Reading a minibinder's interface with a TIM barrel protein

The target is a xylose isomerase-like TIM barrel domain-containing protein from Lactobacillaceae. The site is made mostly of loops, with a strand segment and a few helical residues, and the binder is an 89-residue miniprotein.

Target sequence: MSNLRLGIRAHDLPATSLDELLQQANQYPFTNFQFAPLKLVTLGLGDVNLTPGLATAIFTKMQQQGLSVSLLGCITNLADPDSQNRAKEIHRFENFMSVARYFGNAVVATETGSVSSTGYTTENFEEPAFERVVASVRQIAQSAEKLGTLFAIEPGDNHPIHDLDTTRRLLQAVDSPNLKLVFDPVNLITQANYQQQDQLIDSFLNEFSDKIVAVHLKDFAIINHHCEVCAFGQGQFHRERFIKLITQRFPHLFCTFEGIQPQQIPAAIAELQQWVSLDKF

Starting binder: MRRRSFSFRWYDSDSPIDFELIEEDDEYLFRIANIDDPREARYYRISEKNFEELNKYAFEAYMQGLNIYDYFEKKGVLERVLLEAEEVQ

Structure prediction before any mutation:
């Protein structure tokens, strides 16, 4: 039985201190966090300046409790229509990369954003949005190469990088060994393609196998002809097939619960344990 | 025939509510569901103006790492949009 490296997003656990977060995570066989300081307002992080000293202090506490960081989340609008705002966002992402070594060389990750200041827009699916994201990612890749760090893009619906084609084109346009991917298969499943989810997953894994550094675990259900996102275990995602495929083909890949409520965690873990081991070491 | 349909999903575990904004054949729909019970989803026909305002605030919350439902409540947009909306099936 293969082992799964199971993690969770830190902000999916209800905590008001780092110590409380670590205690809650250790009720379960989690070994790592996707850690997004901007989302951790209840821990006093939110808009904090992430310095080497702060990063080291946080990571030291995590290590003392047998936990690590798989992804350092830094939501960044790589497509922001305002060039000054876009530069500020990229600068913040680069600052996160500069401290990633103090989080055990965690990969810094983001989705790609929107070309509209008023939210998601169908213009995100057009060539100008793609070209802007490429320019932003090229700049980040140059910084990652200088810093000796990895960063990752997560394809997702509504964003300029949202499917196999746009992902492929991004990797071709920014040919950097430091550019990686986060794969959330449910982000790519829609009402139109859900019946071919296995083929979609196989295609993504086959094409991008050397770039994937983590996967996200959530679920979907088709209700009244709409694709509804839900917690892992609650829907029509082919979970057993996916988990066995990932652990067999990508041993030691980080697998992170995304968007799961604490009361749902025990059942999700019990299901996973039918297919894989969840050894902490 | 051919129809135009776009869906902007907003899923956030910090919120008890799952949101979707749907543009379909010149109709603007707002879907609300409790994350624990998606079969109880409610659909609302809303104006283009309200659709765009919800999209704006959802994106602002997302970019700031804030809970989207709490942000809607802080802005008062959810209550106002629902008062102006027509629930549909």
């Amino acid at each position: 039985m293969s082992n799964l490296r199971l993690g969770i997003r830190a902000h999916d656990l209800p905590a008001t201190s780092l110590d409380e977060l670590l205690q809650q995570a250790n009720q379960y066989p989690f070994t790592n966090f996707q850690f997004a300081p901007l989302k951790l307002v209840t821990l006093g992080l939110g808009d904090v300046n992430l310095t080497p000293g702060l990063a080291t202090a946080i990571f030291t506490k995590m290590q003392q409790q047998g936990l690590s960081v798989s992804l350092l989340g830094c939501i960044t609008n790589l497509a922001d229509p305002d060039s000054q705002n876009r530069a500020k966002e990229i600068h913040r992402f680069e600052n996160f990369m500069s401290v990633a070594r103090y989080f055990g060389n965690a990969v810094v990750a983001t989705e790609t954003g929107s070309v509209s200041s008023t939210g998601y827009t169908t213009e995100n699916f057009e060539e100008p949005a793609f070209e802007r994201v490429v320019a932003s990612v090229r700049q980040i890749a140059q910084s990652a190469e200088k810093l000796g760090t990895l960063f990752a893009i997560e394809p997702g619906d509504n964003h300029p990088i949202h499917d196999l084609d746009t992902t492929r084109r991004l990797l071709q346009a920014v040919d950097s060994p430091n550019l990686k991917l986060v794969f959330d298969p449910v982000n790519l499943i829609t009402q139109a393609n859900y019946q071919q989810q296995d083929q979609l997953i196989d295609s993504f894994l086959n094409e991008f196998s050397d770039k994937i550094v983590a996967v996200h675990l959530k679920d979907f259900a088709i209700i009244n002809h709409h694709c509804e996102v839900c917690a892992f275990g609650q829907g029509q995602f082919h979970r057993e097939r996916f988990i066995k495929l990932i652990t067999q083909r990508f041993p030691h890949l980080f697998c992170t619960f995304e968007g799961i409520q604490p009361q749902q965690i025990p059942a999700a873990i019990a299901e996973l344990q039918q297919w894989v081991s969840l050894d902490k070491f | 025939m051919r129809r135009r349909s776009f869906s902007f999903r907003w899923y956030d575990s910090d919120s008890p509510i799952d949101f979707e904004l749907i543009e379909e054949d010149d109709e603007y729909l707002f879907r609300i569901a409790n994350i624990d019970d998606p079969r109880e989803a409610r659909y609302y026909r809303i104006s283009e103006k309200n659709f765009e305002e919800l999209n704006k605030y959802a994106f602002e919350a997302y970019m700031q790492g804030l809970n989207i439902y709490d942000y809607f409540e802080k802005k008062g947009v959810l209550e106002r949009v629902l008062l102006e909306a027509e629930e549909v099936q």

All structures and outcomes here are computed predictions, judged at the interface, and none is measured. Each trial makes replacements in the best binder so far, the incumbent, and is compared with it.

Are D14→E and Y62→S predicted to improve binding, or are they a liability? Binder D14 lies near the target's like-charged D12, while helical Y62 packs against target I75 and H159 and hydrogen-bonds to E111. They are a large liability, leaving no reliable pose. Serine probably cannot fill the ring's space or reach E111, though either replacement could be responsible.

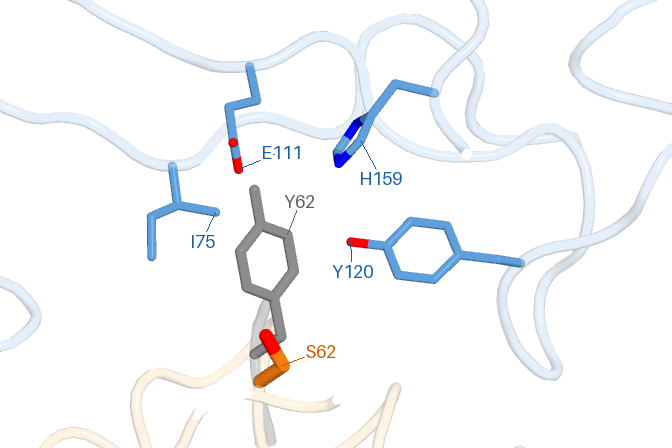
Y62→S near target I75, E111 and H159, with the old side chain gray, the new one orange and target residues blue, as in the other close-ups. In every panel, a dashed line is a polar contact in that particular model; the description keeps to bonds found in a majority of the models.

How do D14→E and F59→N change predicted binding? Binder D14 again neighbors target D12, and F59, on the first helix, rests against target N77, S114, G119 and Y120. They erode it severely, and no convincing complex forms. A small amide may poorly replace a ring's broad surface, but D14→E, shared with the previous trial, could explain both results.

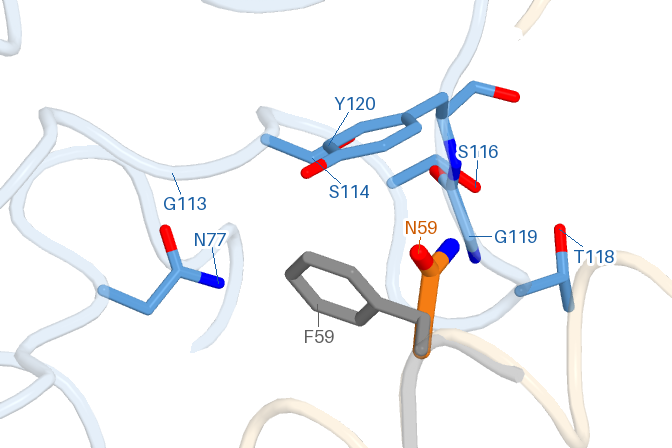
F59→N, overlaid on the earlier pose, near target N77, S114, G119 and Y120.

Are E20→D and I35→F harmful or helpful to the modelled complex? Binder E20, on the second strand, grazes target C227, and loop residue I35 has no lasting contact. Harmful: the placement becomes uncertain. Such sparse starting contacts do not explain why.

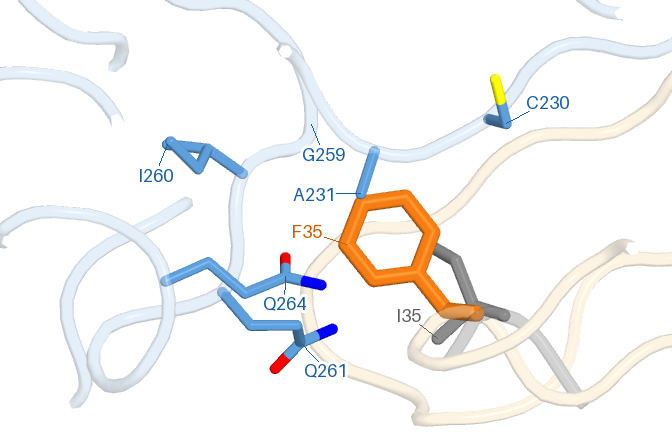
I35→F near target C230, G259 and Q261.

Is predicted binding stronger or weaker with S13→D? This binder loop serine hydrogen-bonds to the target's R9 and D12, packs against G259 and bonds through its backbone to Q261. Much weaker, with no dependable pose. A carboxylate here plausibly crowds a snug spot and repels target D12.

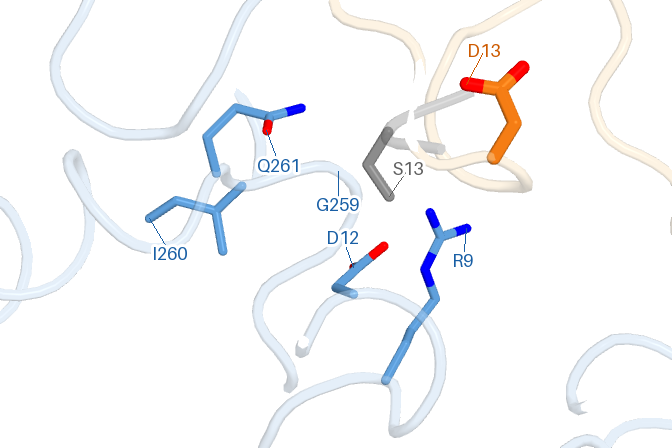
S13→D, overlaid on the earlier pose, near target R9, D12, G259 and Q261.

Is a variant with R9→D and Y11→P predicted to bind worse than the incumbent? On the binder's first strand, R9 forms a salt bridge with target D157, bonds to the backbone of V186 and I189, and touches V229. Binder Y11 lies against target V229, C230 and G259, bonding to the latter's backbone. Yes, far worse, with no settled pose. Aspartate would repel D157 and proline could distort the strand, so either might suffice.

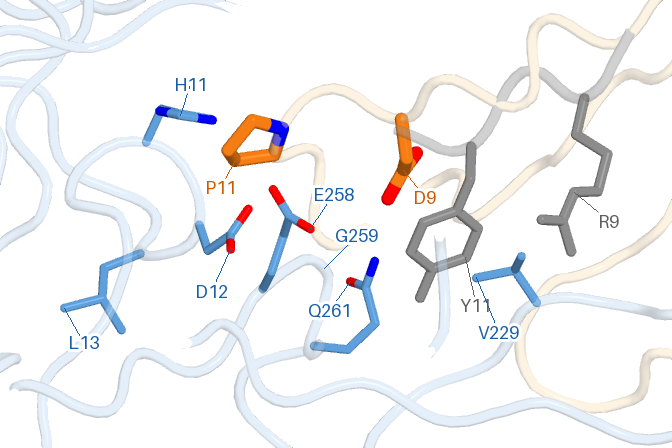
R9→D and Y11→P, overlaid on the earlier pose, near target V229, E258 and G259.

Should D12→T improve binding, or be a liability? The binder's own D12, ending the first strand, makes no steady target contact. It is a predicted liability, and the pose becomes unreliable. Contacts offer no explanation, though aspartate might support the following turn.

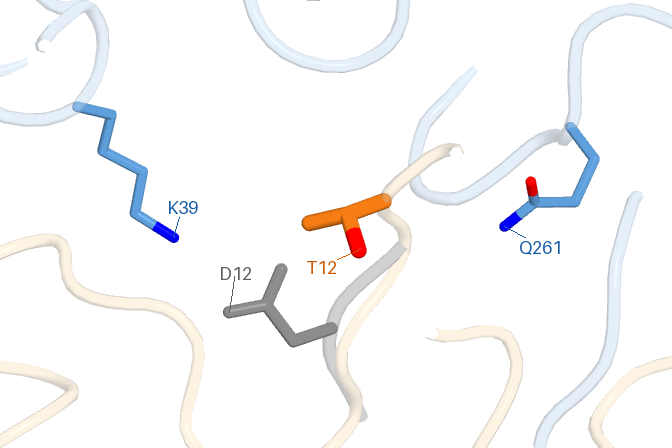
D12→T, overlaid on the earlier pose, near target K39 and Q261.

What does D18→N do to predicted binding? Binder D18, on the second strand, sits close to the target's similarly negative E228. It boosts binding greatly, and this variant becomes the incumbent. N18 hydrogen-bonds to the backbone of target V229. Elsewhere, binder I35 meets target I223, while binder R31 stops packing against E228. The amide likely removes repulsion and supplies a hydrogen-bond donor with little change in size.

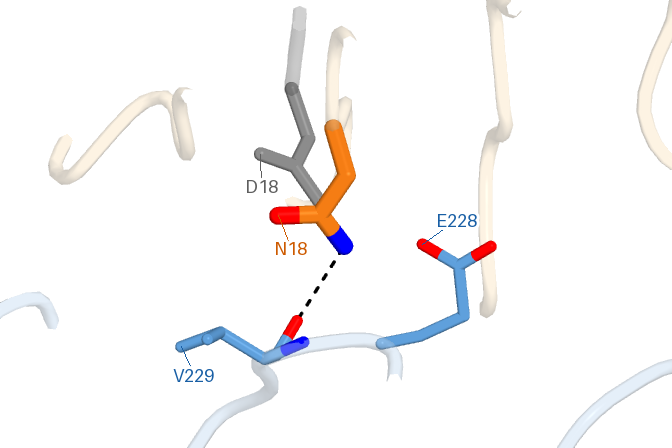
D18→N near target E228 and V229.

Do R3→Y and P16→G harm or help the modelled complex? Binder R3, in the opening loop, has no regular contact, and P16, on the second strand, only brushes target Q261. They help, and both are carried forward. Neither position gains contacts, but binder N18 now packs against target V229, and binder N55 against target Y120, while the I223 contact goes. Glycine may let the strand settle, though neither replacement is tested alone.

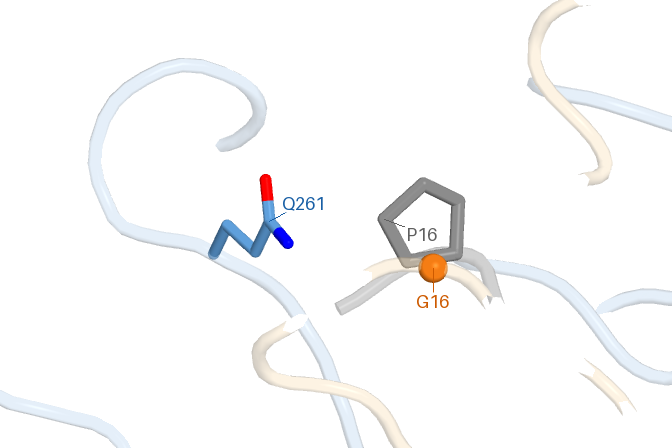
P16→G near target Q261.

With Y11→I and F59→T, is predicted binding stronger or weaker? Binder Y11 now rests on target V229 and C230, and binder F59 on target S114, G119 and Y120. Far weaker, without a trustworthy pose. Both replacements trade rings for short, branched side chains that probably cover less surface; their effects cannot be separated.

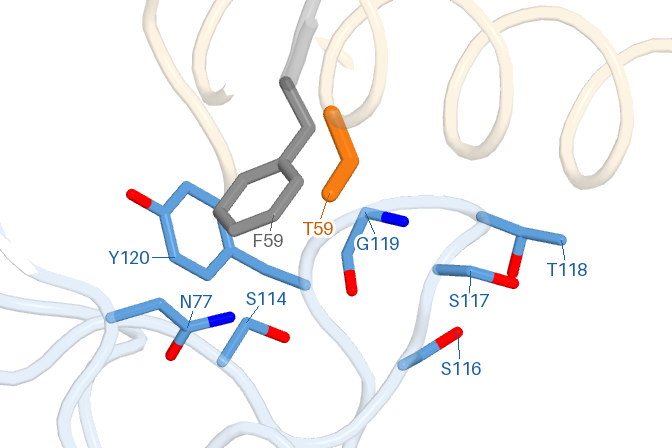
F59→T near target S114, G119 and Y120.

Is the R9→F variant expected to bind worse than the incumbent? Binder R9 pairs with target D157, bonds through its backbone to N158, hydrogen-bonds to the backbone of I189 and C227, and packs against C227. Yes, much worse, with no clear placement. This lone replacement suggests that bulk cannot stand in for arginine's charge and far-reaching donors.

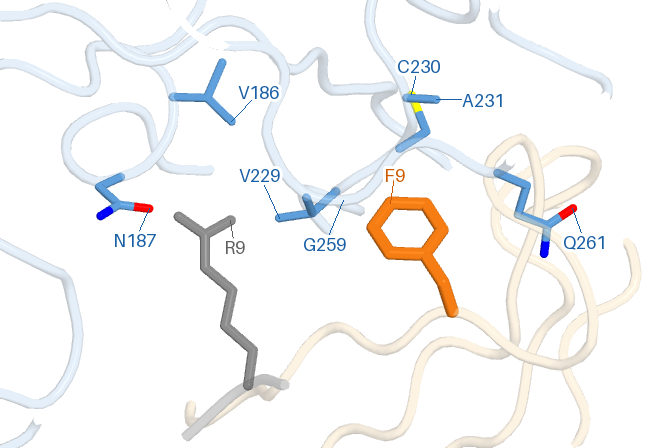
R9→F, overlaid on the earlier pose, near target V186, N187 and V229.

Do S13→N and S15→K improve predicted binding, or are they a liability? In the binder's loop, S13 touches target G259 and bonds through its backbone to Q261, which binder S15 skims. They are a serious liability, yielding no reliable complex. As with aspartate, position 13 may lack room, although lysine could contribute.

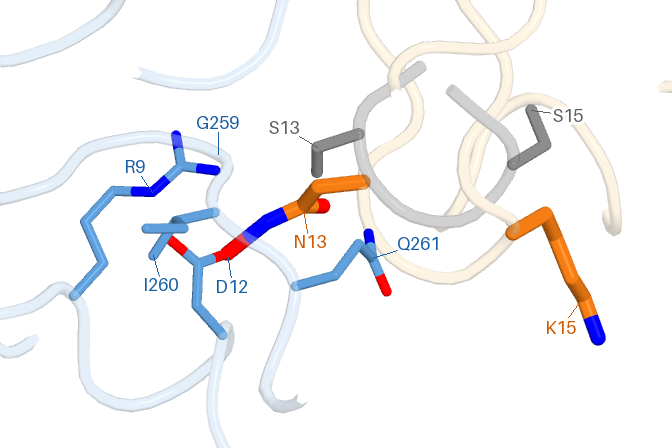
S13→N and S15→K near target D12, G259 and Q261.

How does E20→Y alter predicted binding? Binder E20 now hydrogen-bonds to target H226 while lying near negative E228. It erodes binding. Y20 packs against target E228 and bonds to V229's backbone, and other contacts appear, but binder R9 loses its bond to target C227, and binder Y11 its packing on target C230. The ring may shift the first strand, so new contacts need not mean progress.

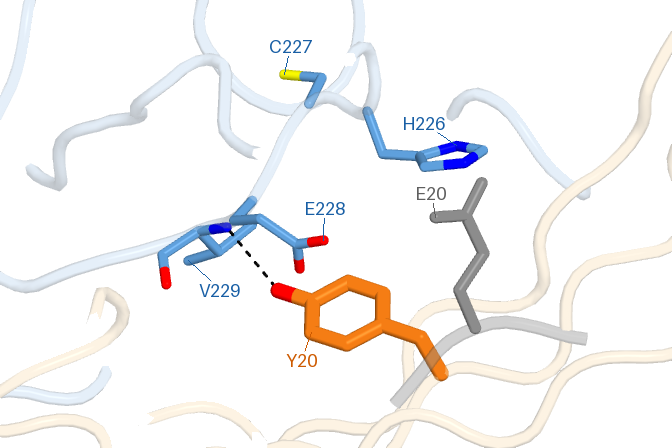
E20→Y near target H226, E228 and V229.

Are R9→K and Y11→Q harmful or helpful in the prediction? Binder R9 links target D157, N158, I189 and C227, while binder Y11 covers target V229 and C230. Very harmful. K9 retains only the bond to target C227's backbone, and Q11 bonds to target G259's backbone without the ring's packing. Positive charge alone may be insufficient at position 9, but the lost tyrosine clouds that inference.

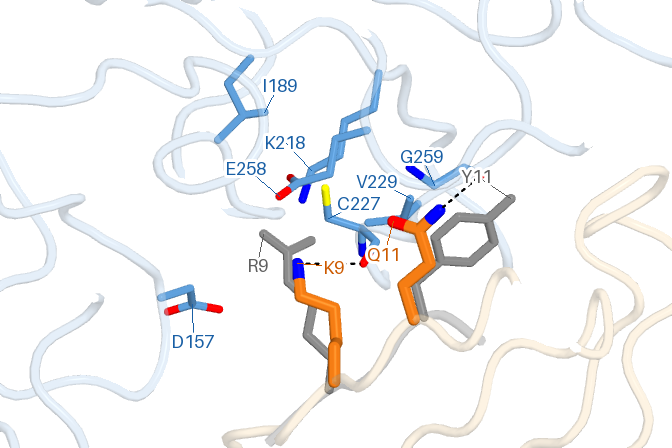
R9→K and Y11→Q near target D157, C227, V229 and G259.

Stronger or weaker: which describes predicted binding with W10→F and S15→G? Binder W10, on the first strand, leans on target Y120, and binder S15 grazes target Q261. Much weaker. Both contacts persist, yet binder Y11, S13 and N18 lose contacts with target C230, Q261 and V229, respectively. A smaller ring or a looser loop could be unsettling this edge.

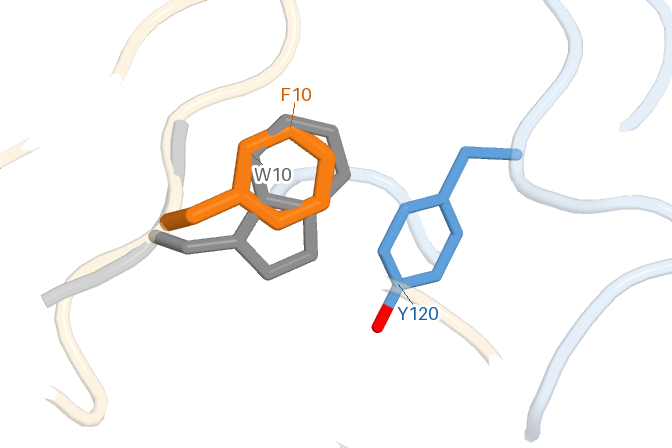
W10→F near target Y120.

Is a variant with Y69→K and L83→A predicted to bind worse than the incumbent? These residues, on the binder's second and third helices, have no steady target contact. No, it is better, and becomes the incumbent. Neither new residue engages the target. Binder E20 and I22 gain packing on target H226 while some other contacts fade, so the benefit appears indirect and its cause is unclear.

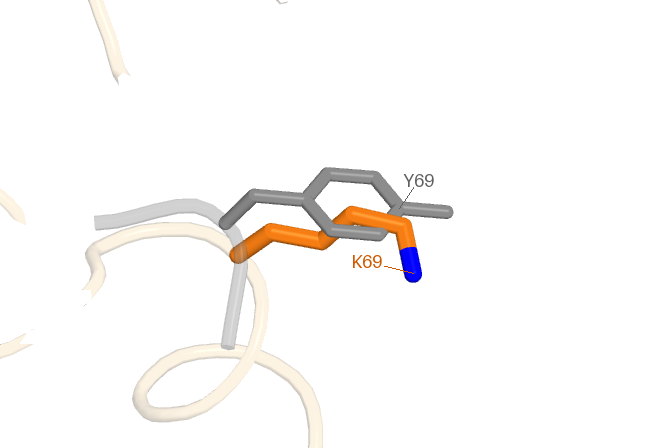
Y69→K, with no target residue close enough to draw.

Are R2→K and F6→Y expected to improve binding, or to be a liability? Binder R2, in the opening loop, makes no lasting contact, and F6, on the first strand, packs against target T122. Neither: they are about neutral, and the incumbent stays. Y6 still meets T122, suggesting that the ring serves with or without a hydroxyl.

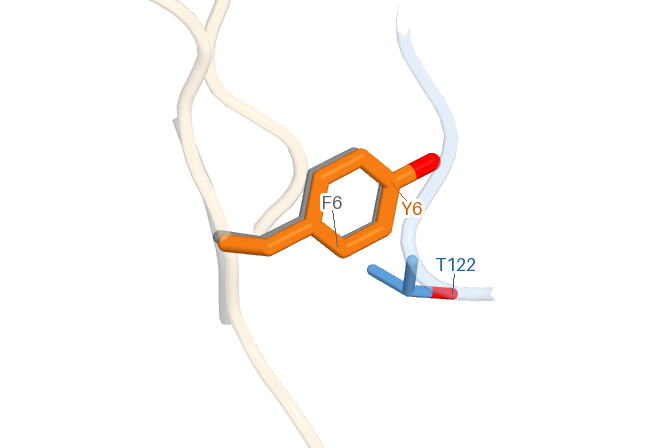
F6→Y near target T122.

What do R31→Q and F59→Y do to predicted binding? Binder R31, on the third strand, packs against target H226 and forms a salt bridge with E228; binder F59 lies on target S114, G119 and Y120. They erode it sharply. Q31 touches and hydrogen-bonds to E228, and Y59 keeps its packing while adding bonds to target N77 and S114's backbone. However, binder Y11 and N18 lose contacts with target V229. The missing salt bridge or a hydroxyl that shifts the pose could be responsible.

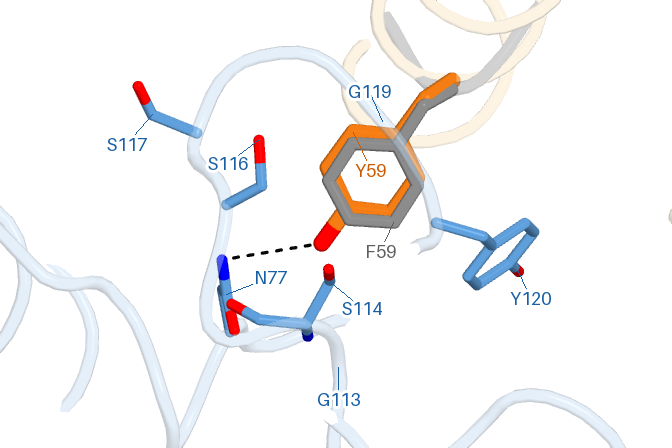
F59→Y near target N77, S114, G119 and Y120.

The best design overall carries R3→Y, P16→G, D18→N, Y69→K and L83→A. It is predicted to bind far better than the start, with a confidently modelled interface.

Final binder: MRYRSFSFRWYDSDSGINFELIEEDDEYLFRIANIDDPREARYYRISEKNFEELNKYAFEAYMQGLNIKDYFEKKGVLERVLAEAEEVQ

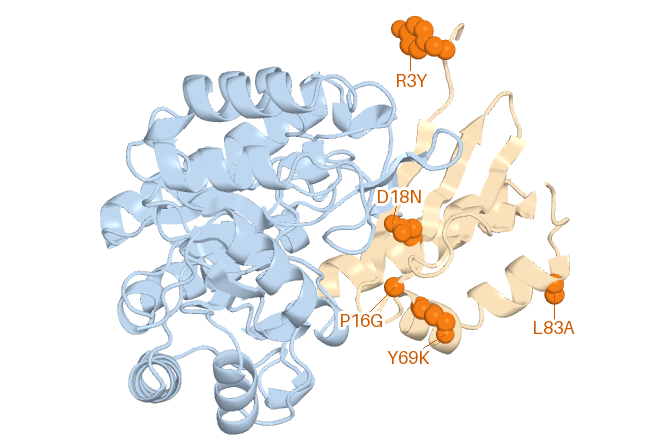
The final complex, with the target pale blue, the binder pale orange and side chains that differ from the start as orange spheres.

For this target, the predictions most clearly favor arginine at binder position 9, reaching target D157, a small serine at 13 against target G259, and a neutral amide at 18 beside target E228 and V229. They also favor retaining binder D12, for unclear reasons, and E20, which meets target H226.

Less certainly, since these were changed only in pairs, they favor binder W10 and F59 against target Y120, binder Y11 on target V229, binder Y62 by target I75, E111 and H159, and binder R31 opposite target E228. Either phenylalanine or tyrosine suits binder position 6. The predictions argue against acids at binder positions 13 and 18, aromatic rings at 9 and 20, and, more tentatively, shrinking the rings that carry the interface.